# A minibinder against epoxyqueuosine reductase QueH

An isoleucine on an exposed β-strand sits in the middle of this site on QueH, an epoxyqueuosine reductase from the Patescibacteria group. The binder is a 66-residue miniprotein. All structures and outcomes here are computed predictions of binding, not laboratory measurements.

Target sequence: MKLLLHACCGGCGSWIPQELSKKWDVTLYFFNPNIHPKQEYEERLKNVQRAAKHLRLPLIVEDYDPKAWLSAVHGLEQEPEGGKRCTTCFNYRLEKTAHTAKTLGFDVFASTLTIGRNKKAEIINPLGGKIAKKFGIPFLARDFKKQEGTNFSVTCAEHFGIARQTYCGCVFSRKKTPCVL

Starting binder: MLSDAEMRRLLRRMKRAARRVRRFKRAGDTSPEAQAARARLRRYINRYLANGGTVDGKLYRPLLDN

Computed backbone of the complex, before any changes:
């Protein structure tokens, strides 16, 4: 059965696809229009490309359209991290993933978003379930932080020489201090 | 597992199939022939992916959207 896996970063794109490949024919899907500046986006794309090559997994690279994303989160710029802007961002990325999965004939879609410190499974998984109903394609609900997934993700990134990410990449989440979570 | 040459040939066939779908879309043609062209493109995309290819979603996904 074919799974389309939205990959939010190179670290998450290493361990999680390995684990899922035990049961699924995994294709990586890179769609992260929230990442800025463009150089940060390109670095994260390179990390996912390295992971895909190392794991011999197919990859779909979506359009980097930050203007469309900015329009989607308009009015939410001052929302706190993990609030309404982040929920809207998750929905935006998961909807495109589900649409692409349906269009290309995948059996299921999933996301690495639950591995992030401020990306809680209890928020993301209900969004995925709602989107699954909307597009008629199942969402694989998982919390990759459990089973020490965060530690495995960091270890895999260091092992493959993939740079560790210090913030979610969103233009409105950049702060003077690195993300502590 | 396909060789590098076989992968390049498959990519060329995928690009040709995409050009045919694009011509049907420009003409507003929704005939069975246009539907068959989209199905062929989807098969090439899936074959390219199944052999570890990287697909530019910007170029190919919209051709299969309704």
């Amino acid at each position: 059965m074919k799974l389309l896996l939205h990959a939010c970063c190179g670290g998450c794109g290493s361990w999680i696809p390995q684990e899922l490949s035990k049961k699924w024919d995994v294709t990586l899907y890179f769609f992260n229009p929230n990442i800025h500046p463009k150089q940060e986006y390109e670095e994260r794309l390179k990390n996912v490309q390295r992971a895909a090559k190392h794991l011999r997994l197919p990859l779909i690279v979506e359009d980097y359209d930050p203007k469309a994303w900015l329009s989607a989160v308009h009015g939410l710029e001052q929302e706190p991290e993990g609030g309404k802007r982040c929920t809207t961002c998750f929905n935006y990325r998961l909807e495109k993933t589900a649409h692409t999965a349906k269009t290309l004939g995948f059996d299921v879609f999933a996301s690495t978003l639950t591995i992030g410190r401020n990306k809680k499974a209890e928020i993301i998984n209900p969004l995925g379930g709602k989107i699954a109903k909307k597009f008629g394609i199942p969402f694989l609900a998982r919390d990759f932080k459990k089973q020490e997934g965060t530690n495995f993700s960091v270890t895999c990134a260091e092992h493959f020489g993939i740079a560790r990410q210090t913030y979610c990449g969103c233009v409105f989440s950049r702060k003077k201090t690195p993300c502590v979570l | 597992m396909l060789s590098d040459a076989e992968m390049r040939r498959l990519l060329r066939r995928m690009k040709r199939a995409a050009r045919r779908v694009r011509r049907f879309k420009r003409a507003g043609d929704t005939s069975p022939e246009a539907q068959a062209a989209r199905a062929r493109l989807r098969r090439y995309i899936n074959r390219y992916l199944a052999n570890g290819g990287t697909v530019d979603g910007k170029l190919y996904r919209p051709l299969l959207d309704n």

At the start, binder G53, V55 and G57 make backbone hydrogen bonds with target L59 and V61, on either side of that isoleucine, I60. The binder's second helix lies against target P58, I60 and L104, while its third reaches the target helix carrying H99 and T103. Each design is made from the working design, the best so far, and compared with it. Edits always name binder residues.

## The second and third helices

The first design is Y44L/K58R. Binder Y44, in the second helix, has no lasting contact with the target, and K58, in the third, rests against target D63. It scores above the start and becomes the working design. L44 makes no steady contact either, and R58 only grazes D63. Binder Y60 now meets target I60, E62 and T100, while binder R61 loses its contacts with E62 and T100 and its closeness to the like-charged target K96. The third helix may have settled differently, but neither edit can be credited alone.

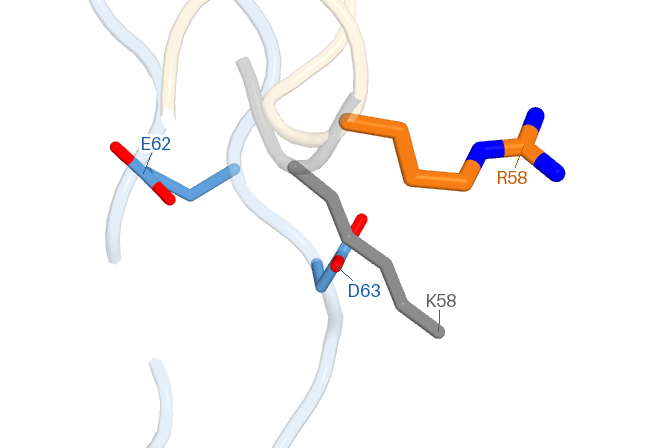
K58R beside target E62 and D63, with the old side chain gray, the new one orange and target residues blue. Only one of the repeated predictions is pictured each time, with dashes for its possible hydrogen bonds; some don't hold up in repeat predictions, and the text doesn't count them.

L49N/L64E makes two leucines polar. Binder L49, in the second helix, covers target P58 and I60; L64, in the third, lies against target H99 and T103. The design scores far below the working design and is dropped. The binder can no longer be placed reliably. Loss of nonpolar packing is a likely cause, at either position or both.

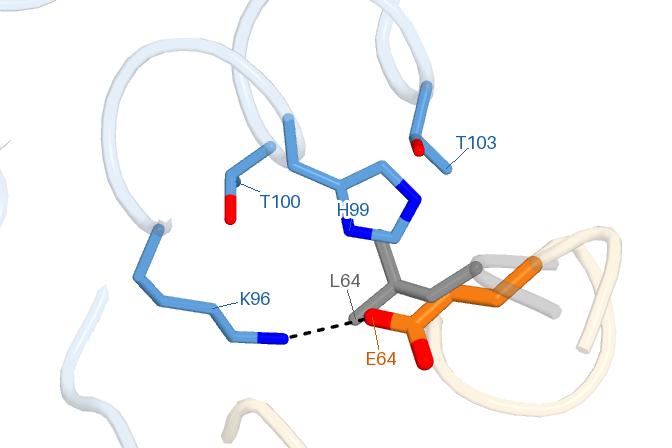
L64E with target K96, H99, T100 and T103.

In L49F/L63H, an aromatic ring replaces the leucine over target P58 and I60, and histidine replaces a third-helix leucine that only brushes target T103 and L104. This scores far below the working design, with no dependable binding geometry. The ring may be too bulky for its place, although the histidine could also be responsible.

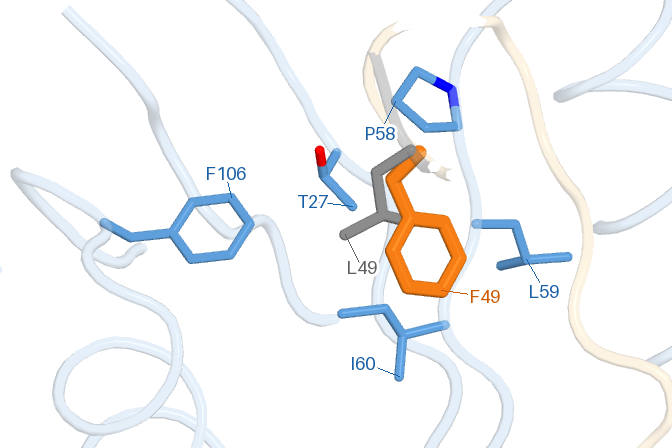
L49F, laid onto the earlier design's pose, with target T27, P58, L59, I60 and F106.

## The loop after the binder's strand

G57F adds a side chain to a loop position whose only contact is a backbone hydrogen bond with target V61. The design scores above the working design, and the edit is carried forward. F57 keeps that bond and lays its ring against target I60, E62 and L104. Binder R61 regains its salt bridge to E62, while binder Y60 lets go of I60 and E62, and binder R42 loses its hydrogen bond to target T103. The ring probably helps by covering nonpolar surface between the target's strand and helix.

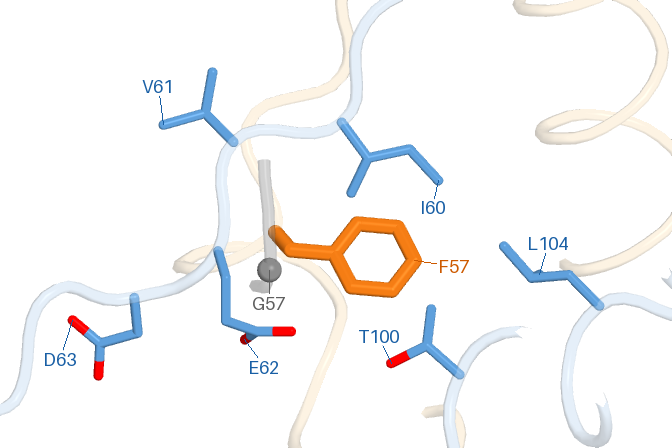
G57F among target I60, V61, E62, D63, T100 and L104.

## The second helix and its surroundings

N46M/G52M introduces two methionines. Binder N46, in the second helix, hydrogen-bonds to the backbone of target L104, and the loop residue G52 skims target L57 and P58. The result is about level with the working design, so neither edit is kept. M46 lies against target K2, L104 and F106, and M52 against target L57 and P58. The added packing may merely offset the lost hydrogen bond.

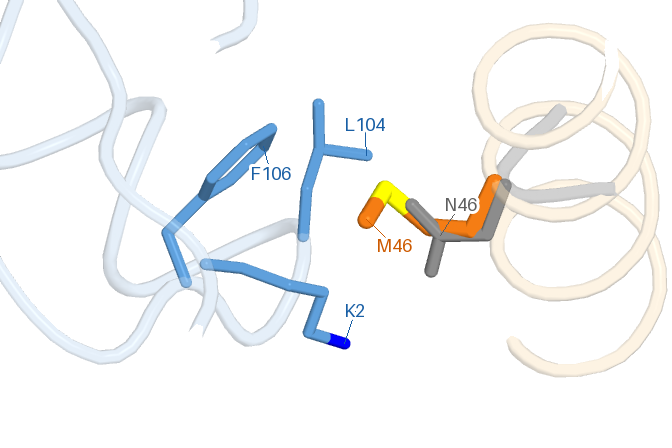
N46M with target K2, L104 and F106.

R38V removes a charge from a second-helix position with no stable target contact. It scores about the same as the working design and is not adopted. Valine finds no partner either, which fits the neutral result. Binder R42 recovers its hydrogen bond to the backbone of target T103, without evident benefit.

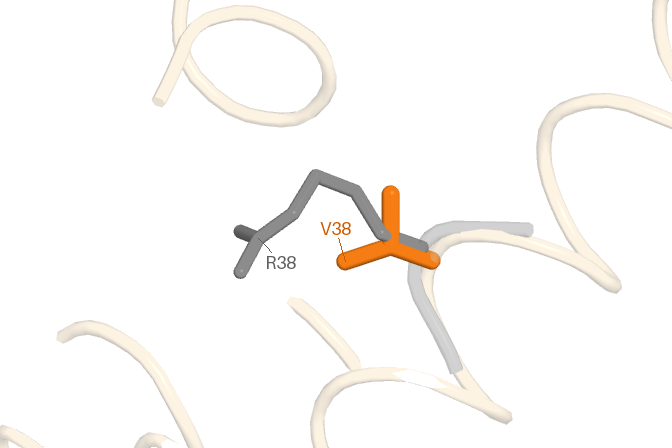
R38V, with no target residue near enough to draw.

N46S/Y60F/D65Q alters two hydrogen-bonding residues: binder N46 bonds to the backbone of target L104, and D65, in the third helix, to target H99. Binder Y60 now has no steady contact. The design scores far below the working design. S46 and Q65 hardly reach their former partners, and F60 stays unengaged. Hydrogen bonds depend on side-chain length and direction, so losing both plausibly explains the drop, though the edits' shares are unknown.

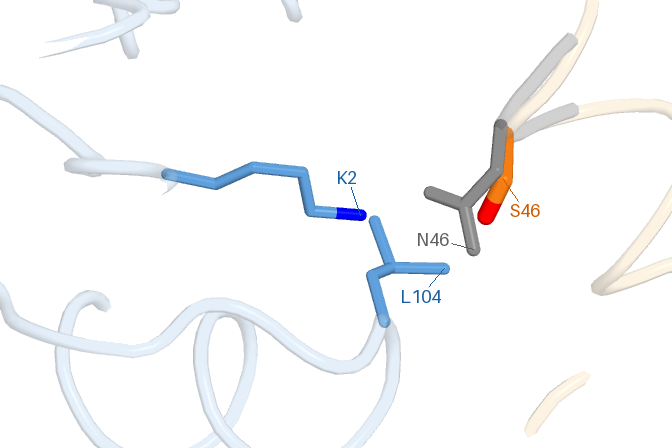
N46S with target K2 and L104.

N46D/D56W/D65N changes the same partners of target L104 and H99, along with binder D56, a strand residue in slight contact with target V61. This combination scores below the working design. W56 gains packing against target L45 and V61, and binder R42 adds contacts with target T103 and L104. However, the hydrogen bonds from positions 46 and 65 disappear, and binder F57 comes off target E62. The losses seem to outweigh the gains.

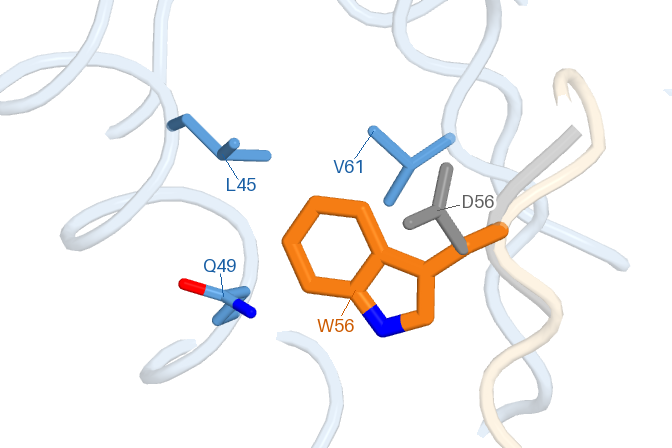
D56W with target L45, Q49 and V61.

N46Q/L49S lengthens the amide that bonds to target L104 and shrinks the residue covering target P58 and I60. The pair scores far below the working design, and the predicted complex is too uncertain to read. Serine probably covers that nonpolar patch poorly, but the glutamine may contribute.

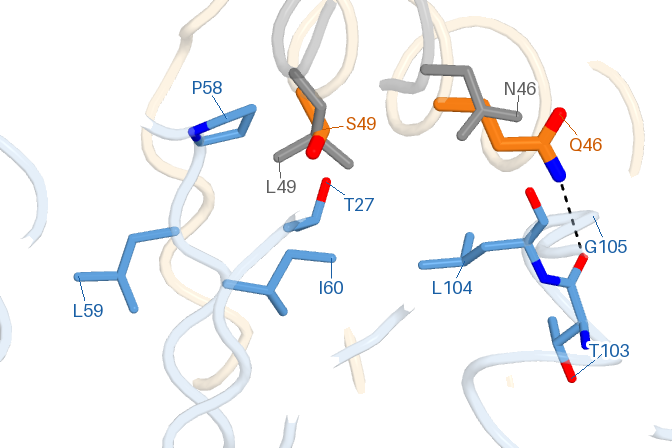
L49S and N46Q with target T27, P58, L59, I60, T103, L104 and G105.

N46D alone swaps the amide bonded to the backbone of target L104 for a carboxylate of similar size. It scores below the working design. D46 forms a salt bridge with target K2 but gives up the backbone bond. Asparagine can donate a hydrogen bond to a carbonyl and charged aspartate cannot; the salt bridge apparently fails to compensate.

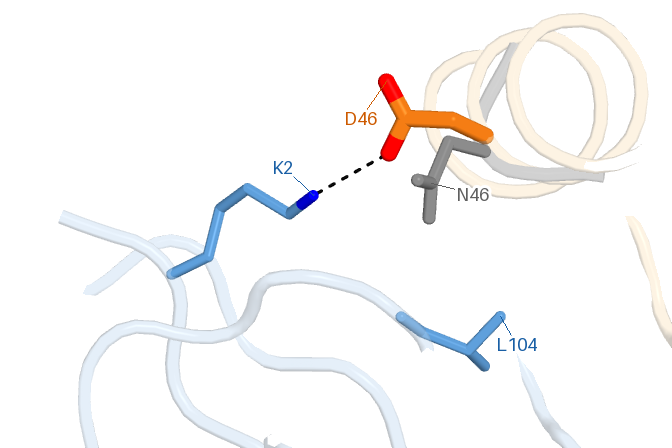
N46D with target K2 and L104.

## The paired strands and adjoining loop

L49M/F57V/R61V edits three contact residues. Binder L49 covers target P58 and I60, F57 spans target I60, E62 and L104, and R61 pairs with target E62 while lying against K96. The design scores far below the working design and yields no trustworthy placement. With two packing residues altered and a charge removed, the cause cannot be assigned.

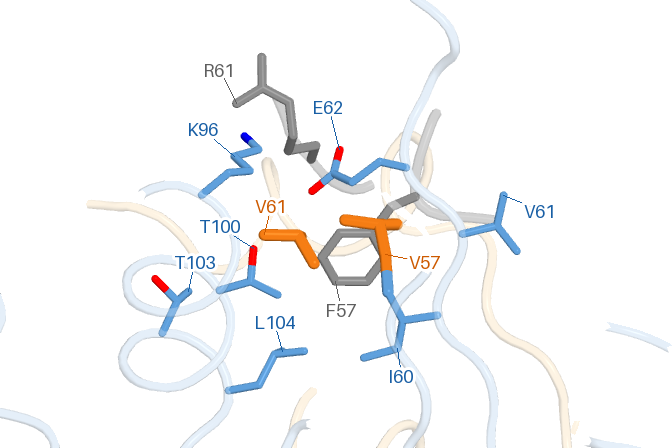
F57V and R61V with target I60, V61, E62, K96, T100, T103 and L104.

D56P/F57M/P62R replaces the aspartate that grazes target V61, the ring over target I60, E62 and L104, and a third-helix proline with no regular contact. Together they score far below the working design. M57 still reaches I60 and L104, but loses E62 and the backbone bond to V61. Proline restricts the backbone and has no amide hydrogen, so P56 may distort the strand pairing next to it.

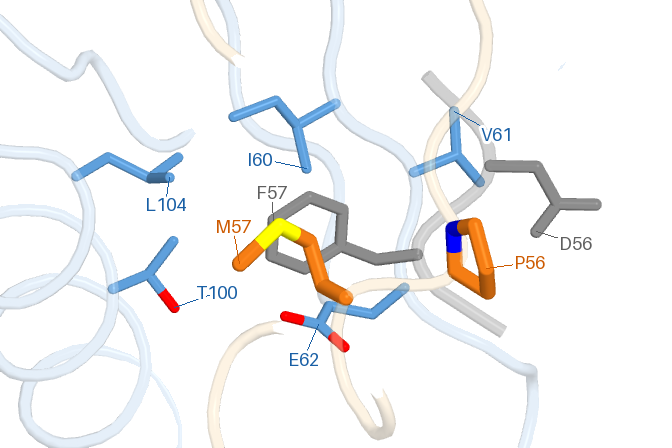
F57M and D56P with target I60, V61, E62, T100 and L104.

V55L/F57L puts leucine at binder V55, whose backbone pairs with target L59 and V61, and in place of the ring over target I60, E62 and L104. The outcome falls below the working design. The backbone bonds survive and L55 adds packing on I60, but L57 does not reach L104. That missing contact is a plausible cost.

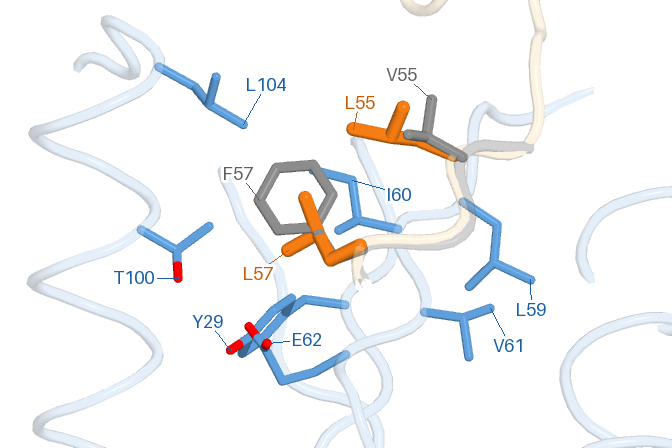
F57L and V55L with target Y29, L59, I60, V61, E62, T100 and L104.

V21I/D56N/L59P involves binder V21 in the first helix and L59 in the third, neither in steady contact, and D56, which lightly touches target V61. It scores above the working design and takes its place, with all three edits kept. The new side chains engage the target no more than the old ones, but binder I45 now packs against target L104, and binder L64 against target T103. A small shift in the binder's shape is possible; the contacts do not reveal which edit matters.

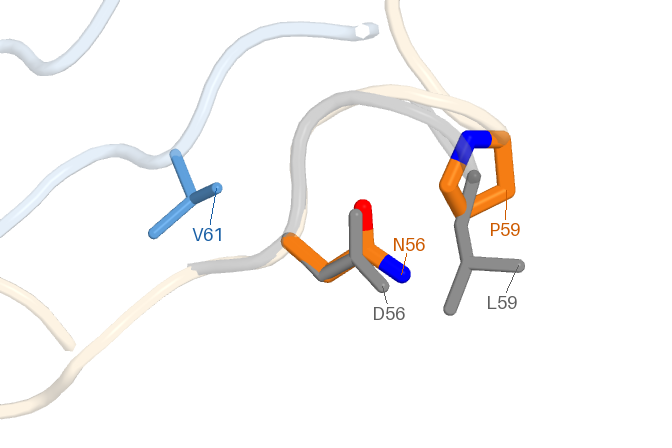
D56N and L59P with target V61.

T54I/F57V/R58H changes a strand residue resting on target L59, the ring over target I60, E62 and L104, and the arginine now lying against target D63. This design scores far below the working design. I54 keeps its contact, and binder H58 and N56 both hydrogen-bond to D63. V57 misses L104, however, and binder N46 loses a hydrogen bond to target K2. The new polar contacts apparently cannot make up the difference.

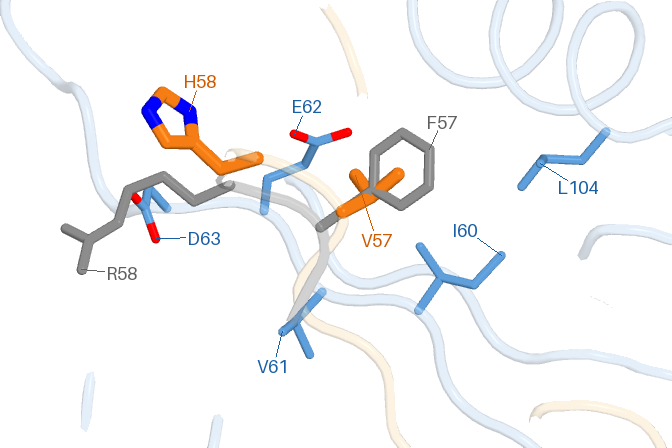
F57V and R58H with target I60, V61, E62, D63 and L104.

F57V by itself puts a short, branched side chain where the ring meets target I60, E62 and L104. It scores far below the working design. Valine retains the backbone bond to target V61 and packing with E62, but leaves both I60 and L104. This edit is enough for a large drop, probably because it uncovers those nonpolar residues.

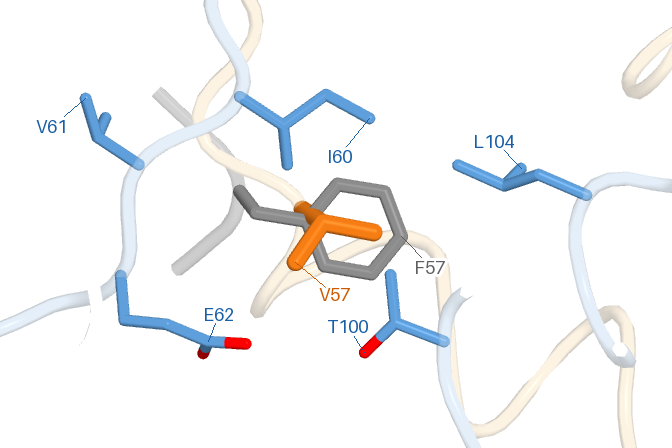
F57V with target I60, V61, E62, T100 and L104.

F57L replaces the same ring, over the same three target residues, with leucine. The design scores below the working design, though by less than valine. L57 holds target I60, E62 and the V61 backbone bond but misses L104, and binder L64 comes away from target T103. The order of phenylalanine, leucine and valine suggests that size and reach matter here.

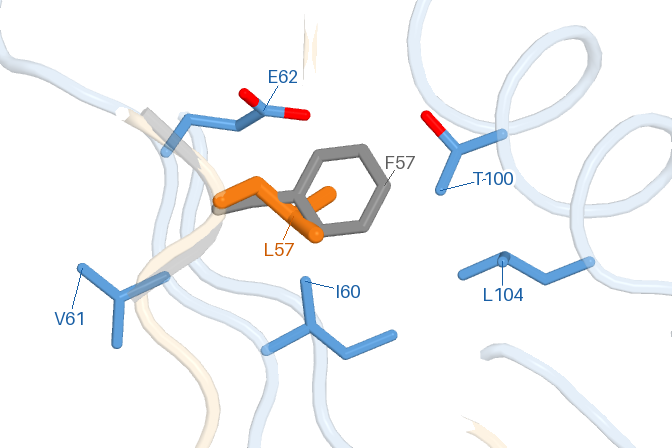
F57L with target I60, V61, E62, T100 and L104.

## The patch at target P58 and I60

L49S alone places a small polar residue where leucine covers target P58 and I60. It scores far below the working design. S49 only grazes P58, and two hydrogen bonds go as well: binder N46 to target K2, and binder G53 to target L59. Leucine therefore seems both to bury the patch and to steady the neighboring contacts.

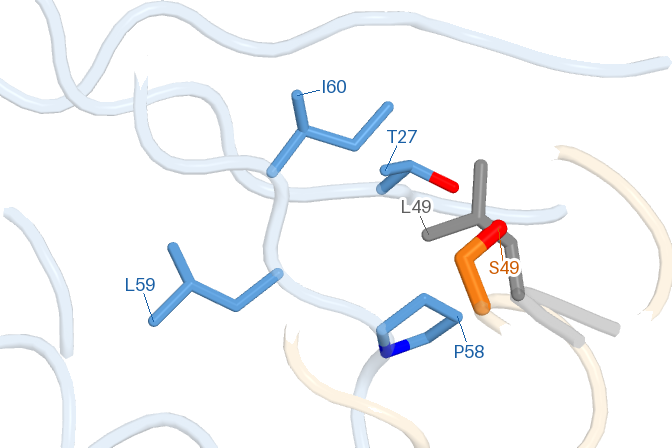
L49S with target T27, P58, L59 and I60.

## The whole interface

The best design carries V21I/Y44L/D56N/G57F/K58R/L59P. It scores far above the start, and its interface is predicted with confidence.

Final binder: MLSDAEMRRLLRRMKRAARRIRRFKRAGDTSPEAQAARARLRRLINRYLANGGTVNFRPYRPLLDN

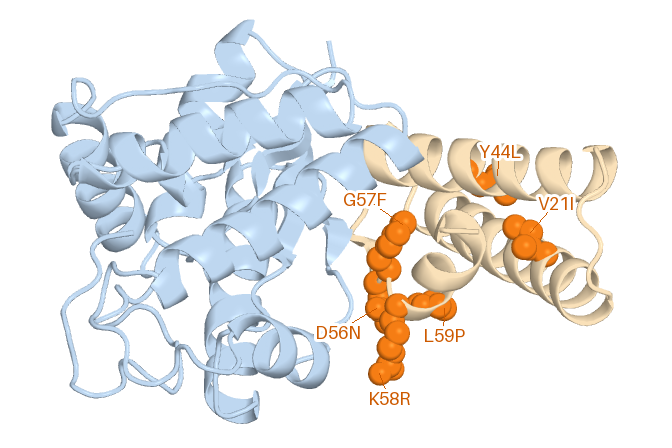
The final complex, with the target pale blue, the binder pale orange and side chains that differ from the start as orange spheres.

The predictions favor a binder that pairs its backbone with target L59 and V61, through positions 53, 55 and 57, and covers target I60 with two hydrophobic side chains. Leucine suits binder position 49, where it also meets target P58. Phenylalanine does best among the residues tried at 57, where it reaches across to target L104.

Around that core, the predictions prefer asparagine to aspartate at binder position 46, facing target K2 and the L104 backbone, although methionine is tolerated there alongside G52M. The best design also keeps binder R61 paired with target E62, L64 against target T103 and D65 bonded to target H99, but these are changed only in combinations, so their separate value is uncertain.

The clearest things to avoid are a smaller side chain at 57 and a small polar one at 49. Every design that replaces binder L49 scores far lower, and proline in the pairing strand is suspect. Extra packing or a new salt bridge at the rim does not improve predicted binding in the designs that give up an existing hydrogen bond to the L104 backbone.